# Nanobody mutations against a dynein light chain

The target is a dynein light chain from Mesangiospermae.

Target sequence: MLEGKAIIGDTDMLATMQRDALDLAAKALDFFDVTEATEIARYLKKEFDTMYGPGWQCIVGTDFGSFVTHCYGCFIHFYIGSLAILLFKGSAALEDAKAEADRFSALQEIA

Starting nanobody, numbered sequentially rather than by an antibody scheme: QVQLVESGGGLVQAGDSLRVSCAGSGFKFSKMLLGWFRQAPGKEREFVASIDPNGDTNYADSVRGRFTISRDNAESMMYLQMNSLKPEDTAVYYCAADTDSDINLYDPEEWDYWGQGTQVTVSS

The predicted pose of the binder on its target:
Amino acid sequence: MLEGKAIIGDTDMLATMQRDALDLAAKALDFFDVTEATEIARYLKKEFDTMYGPGWQCIVGTDFGSFVTHCYGCFIHFYIGSLAILLFKGSAALEDAKAEADRFSALQEIA
Amino acid sequence: QVQLVESGGGLVQAGDSLRVSCAGSGFKFSKMLLGWFRQAPGKEREFVASIDPNGDTNYADSVRGRFTISRDNAESMMYLQMNSLKPEDTAVYYCAADTDSDINLYDPEEWDYWGQGTQVTVSS
Repeated sequence: MLEGKAIIGDTDMLATMQRDALDLAAKALDFFDVTEATEIARYLKKEFDTMYGPGWQCIVGTDFGSFVTHCYGCFIHFYIGSLAILLFKGSAALEDAKAEADRFSALQEIA
Repeated sequence: QVQLVESGGGLVQAGDSLRVSCAGSGFKFSKMLLGWFRQAPGKEREFVASIDPNGDTNYADSVRGRFTISRDNAESMMYLQMNSLKPEDTAVYYCAADTDSDINLYDPEEWDYWGQGTQVTVSS
């Protein structure tokens, strides 16, 4: 366990979401060794899908570059020990949220 | 890499006993919800039994009193002792595991990790 070694690299999440991401990463290490990067990613992705709706993606490794398109407030890149974790909700989810908001606005105009 | 490997299946006569085993690796065995499912030809995969990290067990009504699930965390093994076997127990038996003990046990889609299965055939 690499406790006390969590470092946030970049994020646009609210503080509660950041805390959830860090807590879930530490919790994943209760079930999987640090070498099980795919299982750690799967755990984080599934937990965030449950807590914050579908469409989350997660990448776990020790040395990678990344550049992604994501929904506002739905991106974090952080470290726990030597493990780098990228967790975000993709642009398709952003488009769905905008479409839903647009439908709501149209319904209100009719009323 | 998570692996669950079943063994111990075979052909037995009605009324016989058989024990199937599941070896787990790639995860911290003692922390997992563990279970057995089975699938008969032409049927959906159905829940048989589960055992959580605290040792609490659950059984499908069709096997209660005849089957016993157990776990050996030191050896990373789970077992299903099947007594008083019936032809309707004939199925492929699957080992399953999950990180969340509060899932709907009866829903196979809620379980994240699966073995390849072992065939149990009970002849009349």

All structures and binding outcomes here are computed predictions, not measurements.

## Step 1: p.Asp107Ser

Serine replaces the binder's Asp107, a CDR3 residue with no lasting target contact. The variant's predicted affinity comes out about even with the starting design, which remains the incumbent, or best design so far. Ser107 makes no stable contact either, which probably explains why losing the charge matters little.

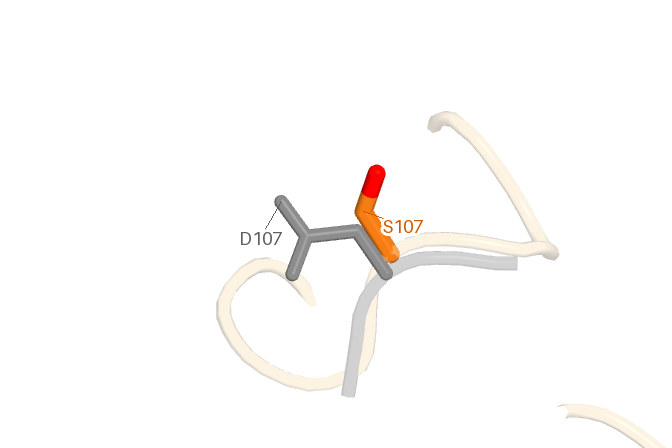
The p.Asp107Ser mutation is shown with the old side chain gray and the new one orange, while target residues, blue in other close-ups, are too distant to appear. Throughout, dashed lines are the polar contacts of just the one model drawn; the discussion ignores those that don't recur across predictions.

## Step 2: p.Tyr113Leu

Tyr113 in CDR3, which rests against target Phe32, Glu39 and Arg42 and hydrogen bonds to Glu39, becomes leucine. The modelled interaction loses strength against the incumbent. The variant cannot be placed reliably, but leucine's inability to form that hydrogen bond is a plausible cause.

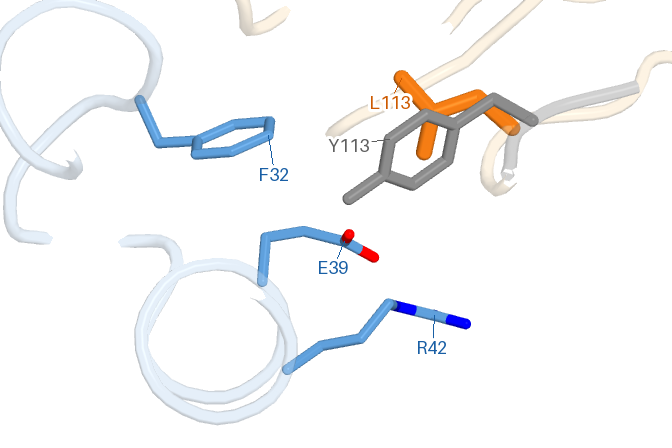
The p.Tyr113Leu mutation is shown with target Phe32, Glu39 and Arg42.

## Step 3: p.Met32Ile

Isoleucine replaces Met32 in CDR1, which lies against target Phe31. Binding is predicted to improve, and this variant becomes the incumbent.

Ile32 touches the same ring, and its stiffer, branched side chain may fit there at less cost in flexibility. Elsewhere, binder Val2 gains a backbone hydrogen bond to target Glu39, while binder Thr99 and Tyr113 stop packing against target Tyr43 and Glu39, respectively.

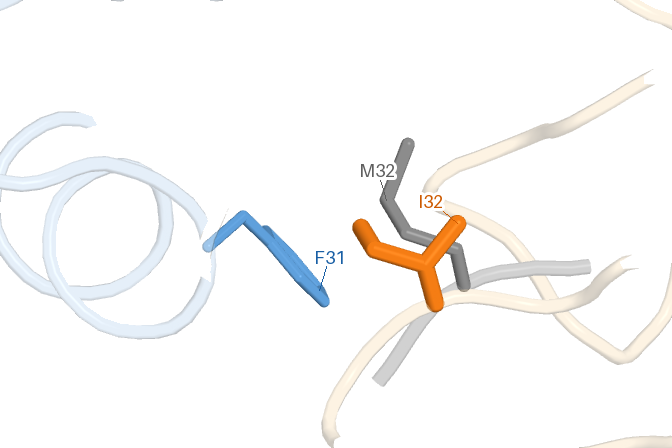
The p.Met32Ile mutation is shown with target Phe31.

## Step 4: p.Lys31Arg

Lys31 in CDR1, another neighbor of target Phe31, becomes arginine. The variant's computed affinity comes out behind the incumbent's. Arg31 keeps both the charge and the contact, so the contacts do not explain the loss.

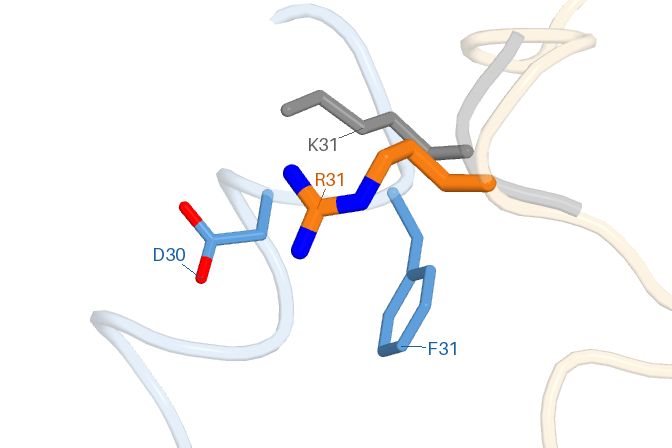
The p.Lys31Arg mutation is shown with target Asp30 and Phe31.

## Step 5: p.Tyr113Asn

Asparagine replaces binder Tyr113, which now hydrogen bonds to target Glu39 and leans on Arg42. The predicted interaction is much weaker than the incumbent's. Asn113 hydrogen bonds to Arg42 but keeps neither original contact. It is probably too short to reach Glu39, which suggests that polarity alone is not enough.

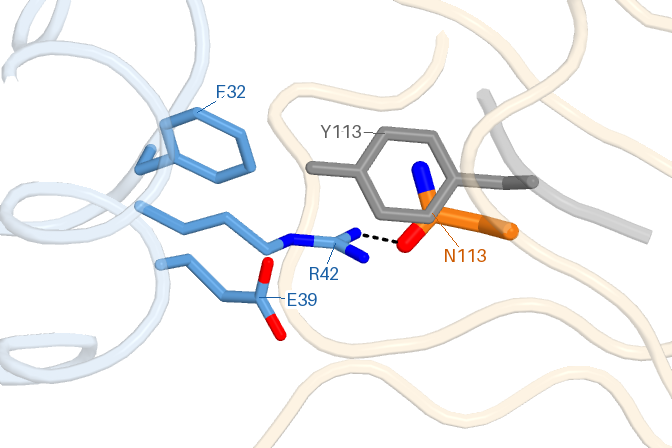
The p.Tyr113Asn mutation is shown with target Phe32, Glu39 and Arg42.

## Step 6: p.Asp112Glu

Asp112 in CDR3, which forms a salt bridge with target Lys46, is lengthened to glutamate. Binding is expected to deteriorate.

Glu112 touches and forms salt bridges with both target Arg42 and Lys46. However, binder Tyr113 shifts its packing from target Arg42 to Glu39, and binder Val2 trades its backbone hydrogen bond to Glu39 for contact with target Phe32. The longer side chain may disturb its neighbors more than the added salt bridge repays.

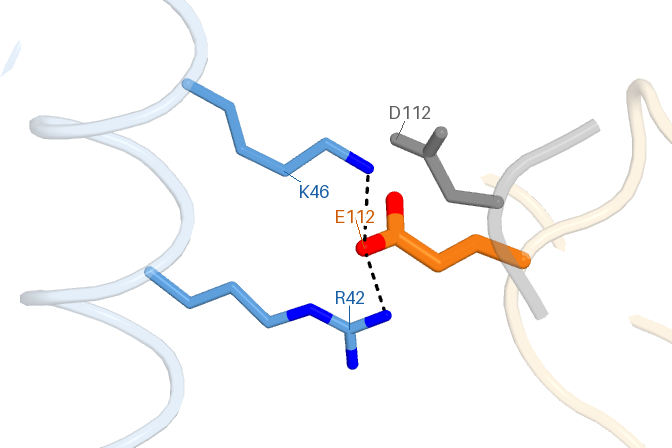
The p.Asp112Glu mutation is shown with target Arg42 and Lys46.

## Step 7: p.Gly26Val

Valine replaces Gly26 in CDR1, which only grazes target Phe32, Glu36 and Glu39. Predicted affinity falls far behind the incumbent's.

Val26 packs against all three, but binder Gln1 loses its backbone hydrogen bond to target Glu36, and binder Ile32 loses contact with target Phe31. The loop may need glycine's small size or backbone freedom to settle onto the target.

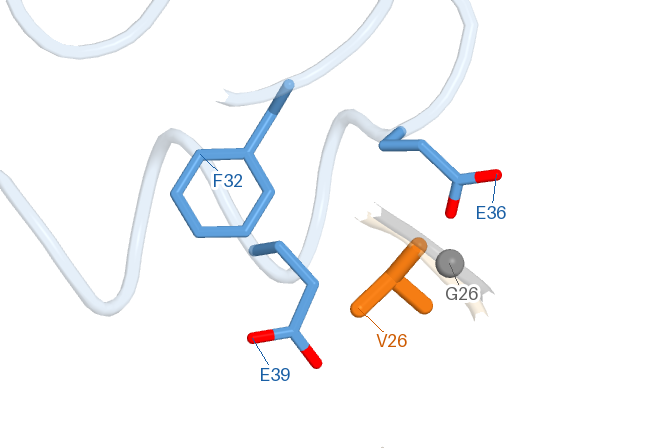
The p.Gly26Val mutation is shown with target Phe32, Glu36 and Glu39.

## Step 8: p.Thr99Glu

Thr99 in CDR3, which sits against target Phe31 and Phe32, becomes glutamate. The computed interaction loses strength against the incumbent. Glu99 keeps both contacts and adds target Tyr43, but a carboxylate among aromatic rings probably pays for shedding water without finding an opposite charge.

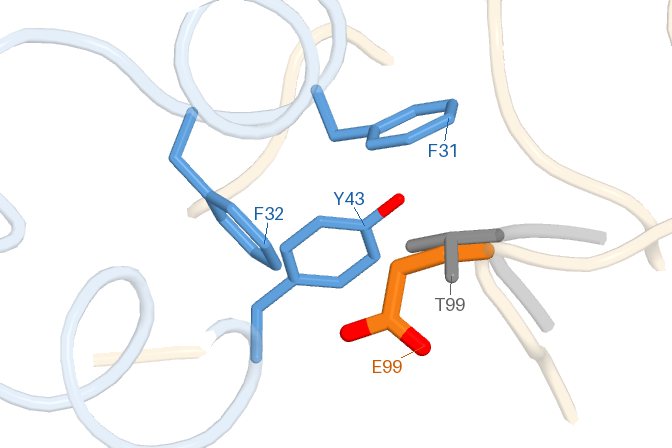
The p.Thr99Glu mutation is shown with target Phe31, Phe32 and Tyr43.

## Step 9: p.Thr99Arg

Arginine replaces the same binder threonine, beside target Phe31 and Phe32. Binding is predicted to deteriorate sharply. No dependable arrangement of the complex emerges, though a long, charged side chain plausibly suits this aromatic patch poorly.

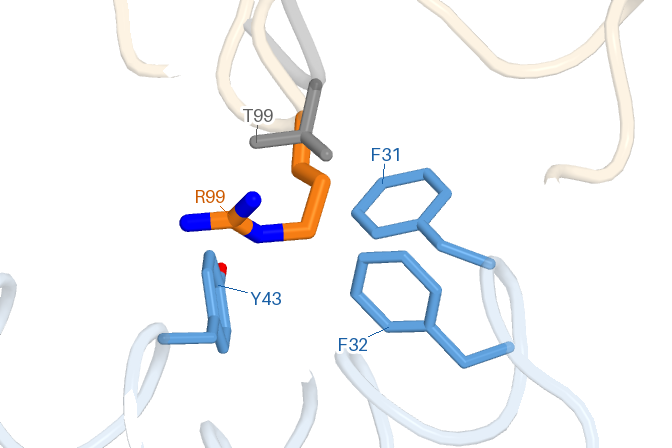
The p.Thr99Arg mutation is shown with target Phe31, Phe32 and Tyr43.

## Step 10: p.Tyr113Phe

This mutation removes the hydroxyl from binder Tyr113, which hydrogen bonds to target Glu39 and touches Arg42. The modelled affinity comes out far behind the incumbent's.

Phe113 lies against target Phe32 and Glu39 with no hydrogen bond. Binder Val2 loses its backbone bond to Glu39 and picks up target Phe32 and Glu36, while binder Gly26 forms a backbone-to-backbone hydrogen bond with target Asp33. These gains do not compensate, suggesting that the polar link to Glu39 matters more than the ring.

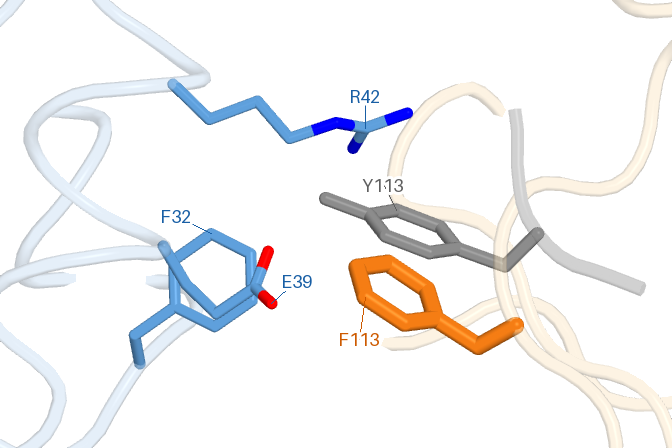
The p.Tyr113Phe mutation is shown with target Phe32, Glu39 and Arg42.

## Step 11: p.Tyr113Arg

Binder Tyr113, still bonded to target Glu39 and resting on Arg42, becomes arginine. The predicted interaction gains strength over the incumbent, and the mutation is carried forward alongside p.Met32Ile.

Arg113 forms a salt bridge with Glu39 and stays against Arg42 despite their shared positive charge. Binder Asp112 gains a salt bridge to that target arginine, which may ease the repulsion, while binder Thr99 loses contact with target Phe32. Arginine probably helps because it has tyrosine's reach and adds a charge complementary to Glu39.

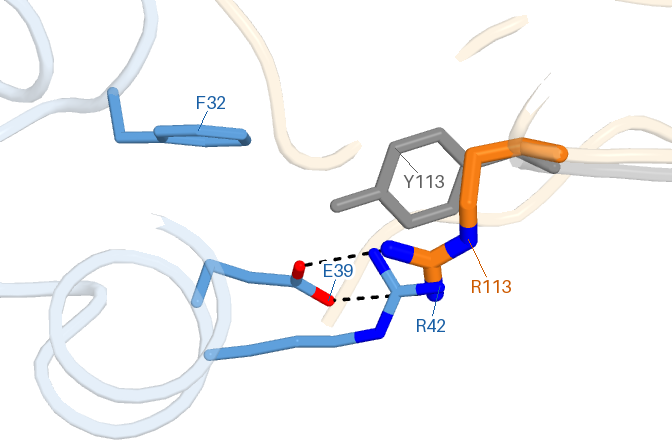
The p.Tyr113Arg mutation is shown with target Phe32, Glu39 and Arg42.

## Step 12: p.Phe27Tyr

Tyrosine replaces Phe27 in CDR1, which packs against target Phe32. Binding is expected to deteriorate relative to the new incumbent. Tyr27 keeps the contact and its hydroxyl finds no partner on the target, so it may be an unrewarded polar group in a hydrophobic spot.

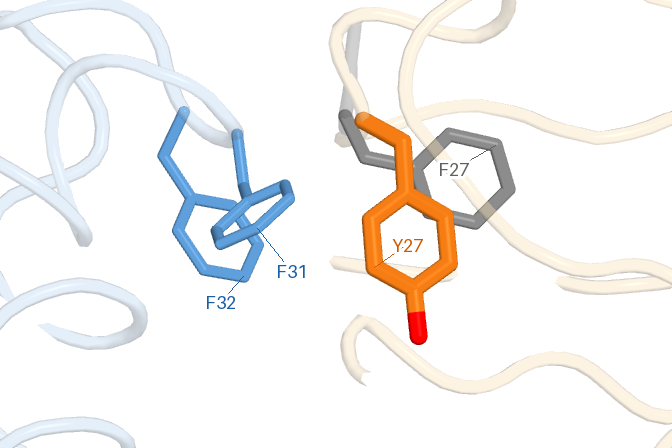
The p.Phe27Tyr mutation is shown with target Phe31 and Phe32.

## Step 13: p.Phe27Ile

Binder Phe27, the partner of target Phe32, becomes isoleucine. The variant's predicted affinity trails the incumbent's by a wide margin.

Ile27 still touches Phe32. Binder Val2 now meets that ring too but loses its backbone bond to target Glu39, and binder Arg113 no longer packs against target Arg42. A branched aliphatic group probably cannot reproduce the fit of a flat ring.

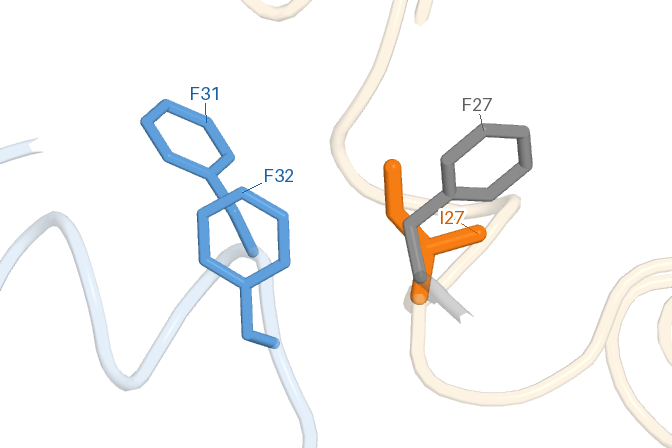
The p.Phe27Ile mutation is shown with target Phe31 and Phe32.

## Step 14: p.Arg113Ala

Alanine replaces binder Arg113, which pairs with target Glu39 and lies against Arg42. The modelled interaction loses a great deal of strength against the incumbent. The variant has no trustworthy placement, consistent with a methyl group supplying neither the reach nor the polar bond.

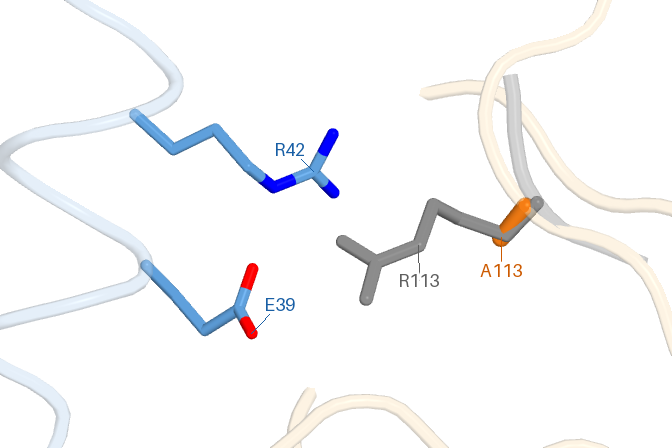
The p.Arg113Ala mutation is shown with target Glu39 and Arg42.

## Step 15: p.Lys31Tyr

Binder Lys31, in contact with target Phe31, becomes tyrosine. Predicted binding deteriorates greatly. The complex is too uncertain for contacts to explain why. Since arginine also fares worse, the site may prefer lysine's slender chain to a broad, flat group.

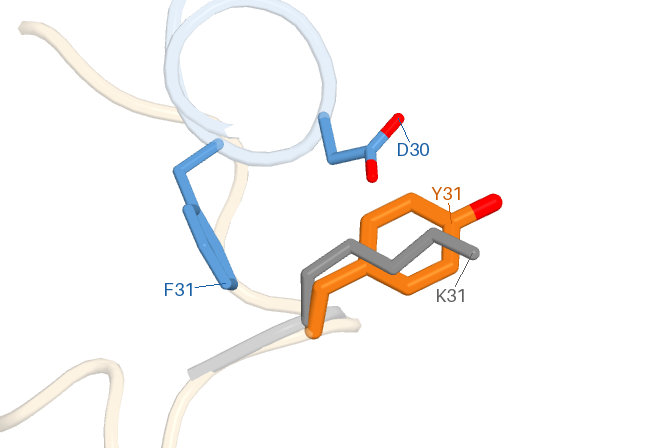
The p.Lys31Tyr variant is laid onto the incumbent's pose, with target Asp30 and Phe31.

## Step 16: p.Thr99Trp

Tryptophan replaces binder Thr99, which now touches only target Phe31. The computed affinity comes out far behind the incumbent's. Trp99 reaches target Phe31, Phe32 and Tyr43, yet the wider contact does not help. Acidic, basic and aromatic replacements all lose here and all are larger than threonine, which points to limited room.

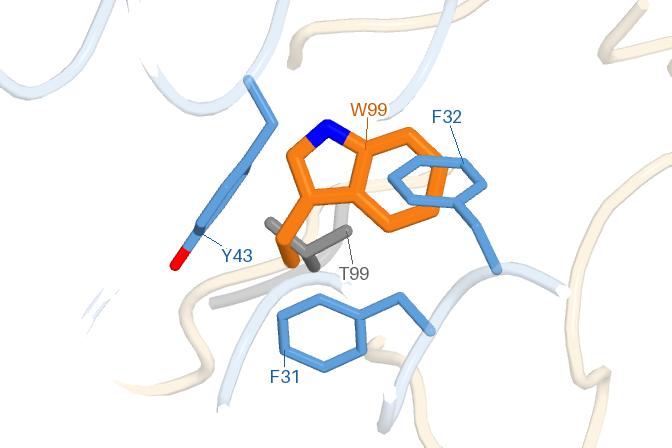
The p.Thr99Trp mutation is shown with target Phe31, Phe32 and Tyr43.

## Step 17: p.Lys28Ile

Lys28 in CDR1 becomes isoleucine. The lysine hydrogen bonds to the backbone of target Leu29, packs against target Phe31 and shares a backbone-to-backbone hydrogen bond with it. The predicted interaction is far weaker than the incumbent's.

No reliable binding geometry results. Isoleucine's side chain cannot bond to Leu29, and its branching may also disturb the backbone pairing.

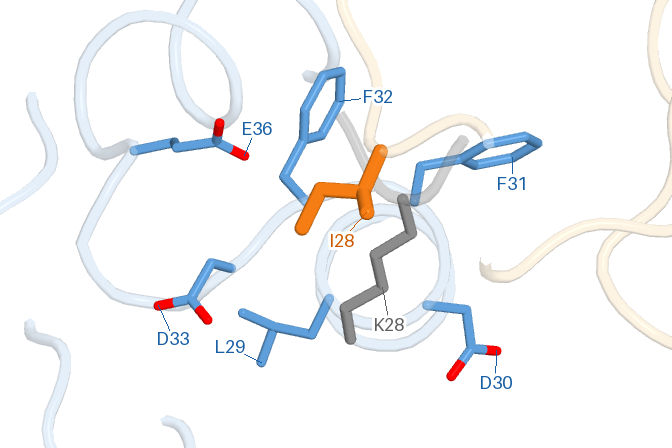
The p.Lys28Ile mutation is shown with target Leu29, Asp30, Phe31, Phe32, Asp33 and Glu36.

## The design with p.Met32Ile and p.Tyr113Arg

The best design overall carries p.Met32Ile and p.Tyr113Arg. It is predicted to bind far better than the starting nanobody, with moderate confidence in the modelled interface.

Final sequence: QVQLVESGGGLVQAGDSLRVSCAGSGFKFSKILLGWFRQAPGKEREFVASIDPNGDTNYADSVRGRFTISRDNAESMMYLQMNSLKPEDTAVYYCAADTDSDINLYDPEEWDRWGQGTQVTVSS

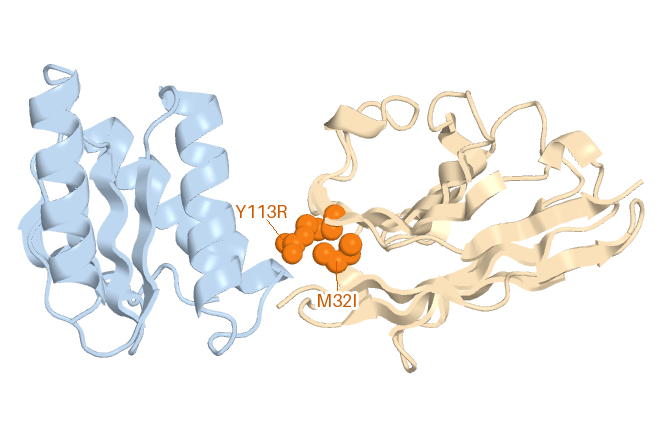
The final complex is shown with the target pale blue, the binder pale orange and the side chains from p.Met32Ile and p.Tyr113Arg as orange spheres.

## What the target wants from a binder

The predictions favor closely fitted packing around target Phe31 and Phe32. On the binder, that means a plain aromatic ring at position 27, isoleucine over methionine at 32, a slender lysine at 31 and a small threonine at 99. Binder Lys28 adds hydrogen bonds to the adjoining target backbone.

Along the target's charged helix, they favor opposite charges of suitable length. Binder position 113 does best with a long side chain that bonds to target Glu39, with arginine ahead of tyrosine. At 112, the shorter aspartate is preferred opposite target Arg42 and Lys46. Framework Gln1 and Val2 contribute backbone hydrogen bonds to target Glu36 and Glu39.

The predictions disfavor added bulk at binder positions 26, 31 and 99, a hydroxyl or loss of the ring at 27, isoleucine at 28, and short or nonpolar side chains at 113. Extra contacts alone are a poor guide, since several mutations touch more of the target yet weaken predicted binding.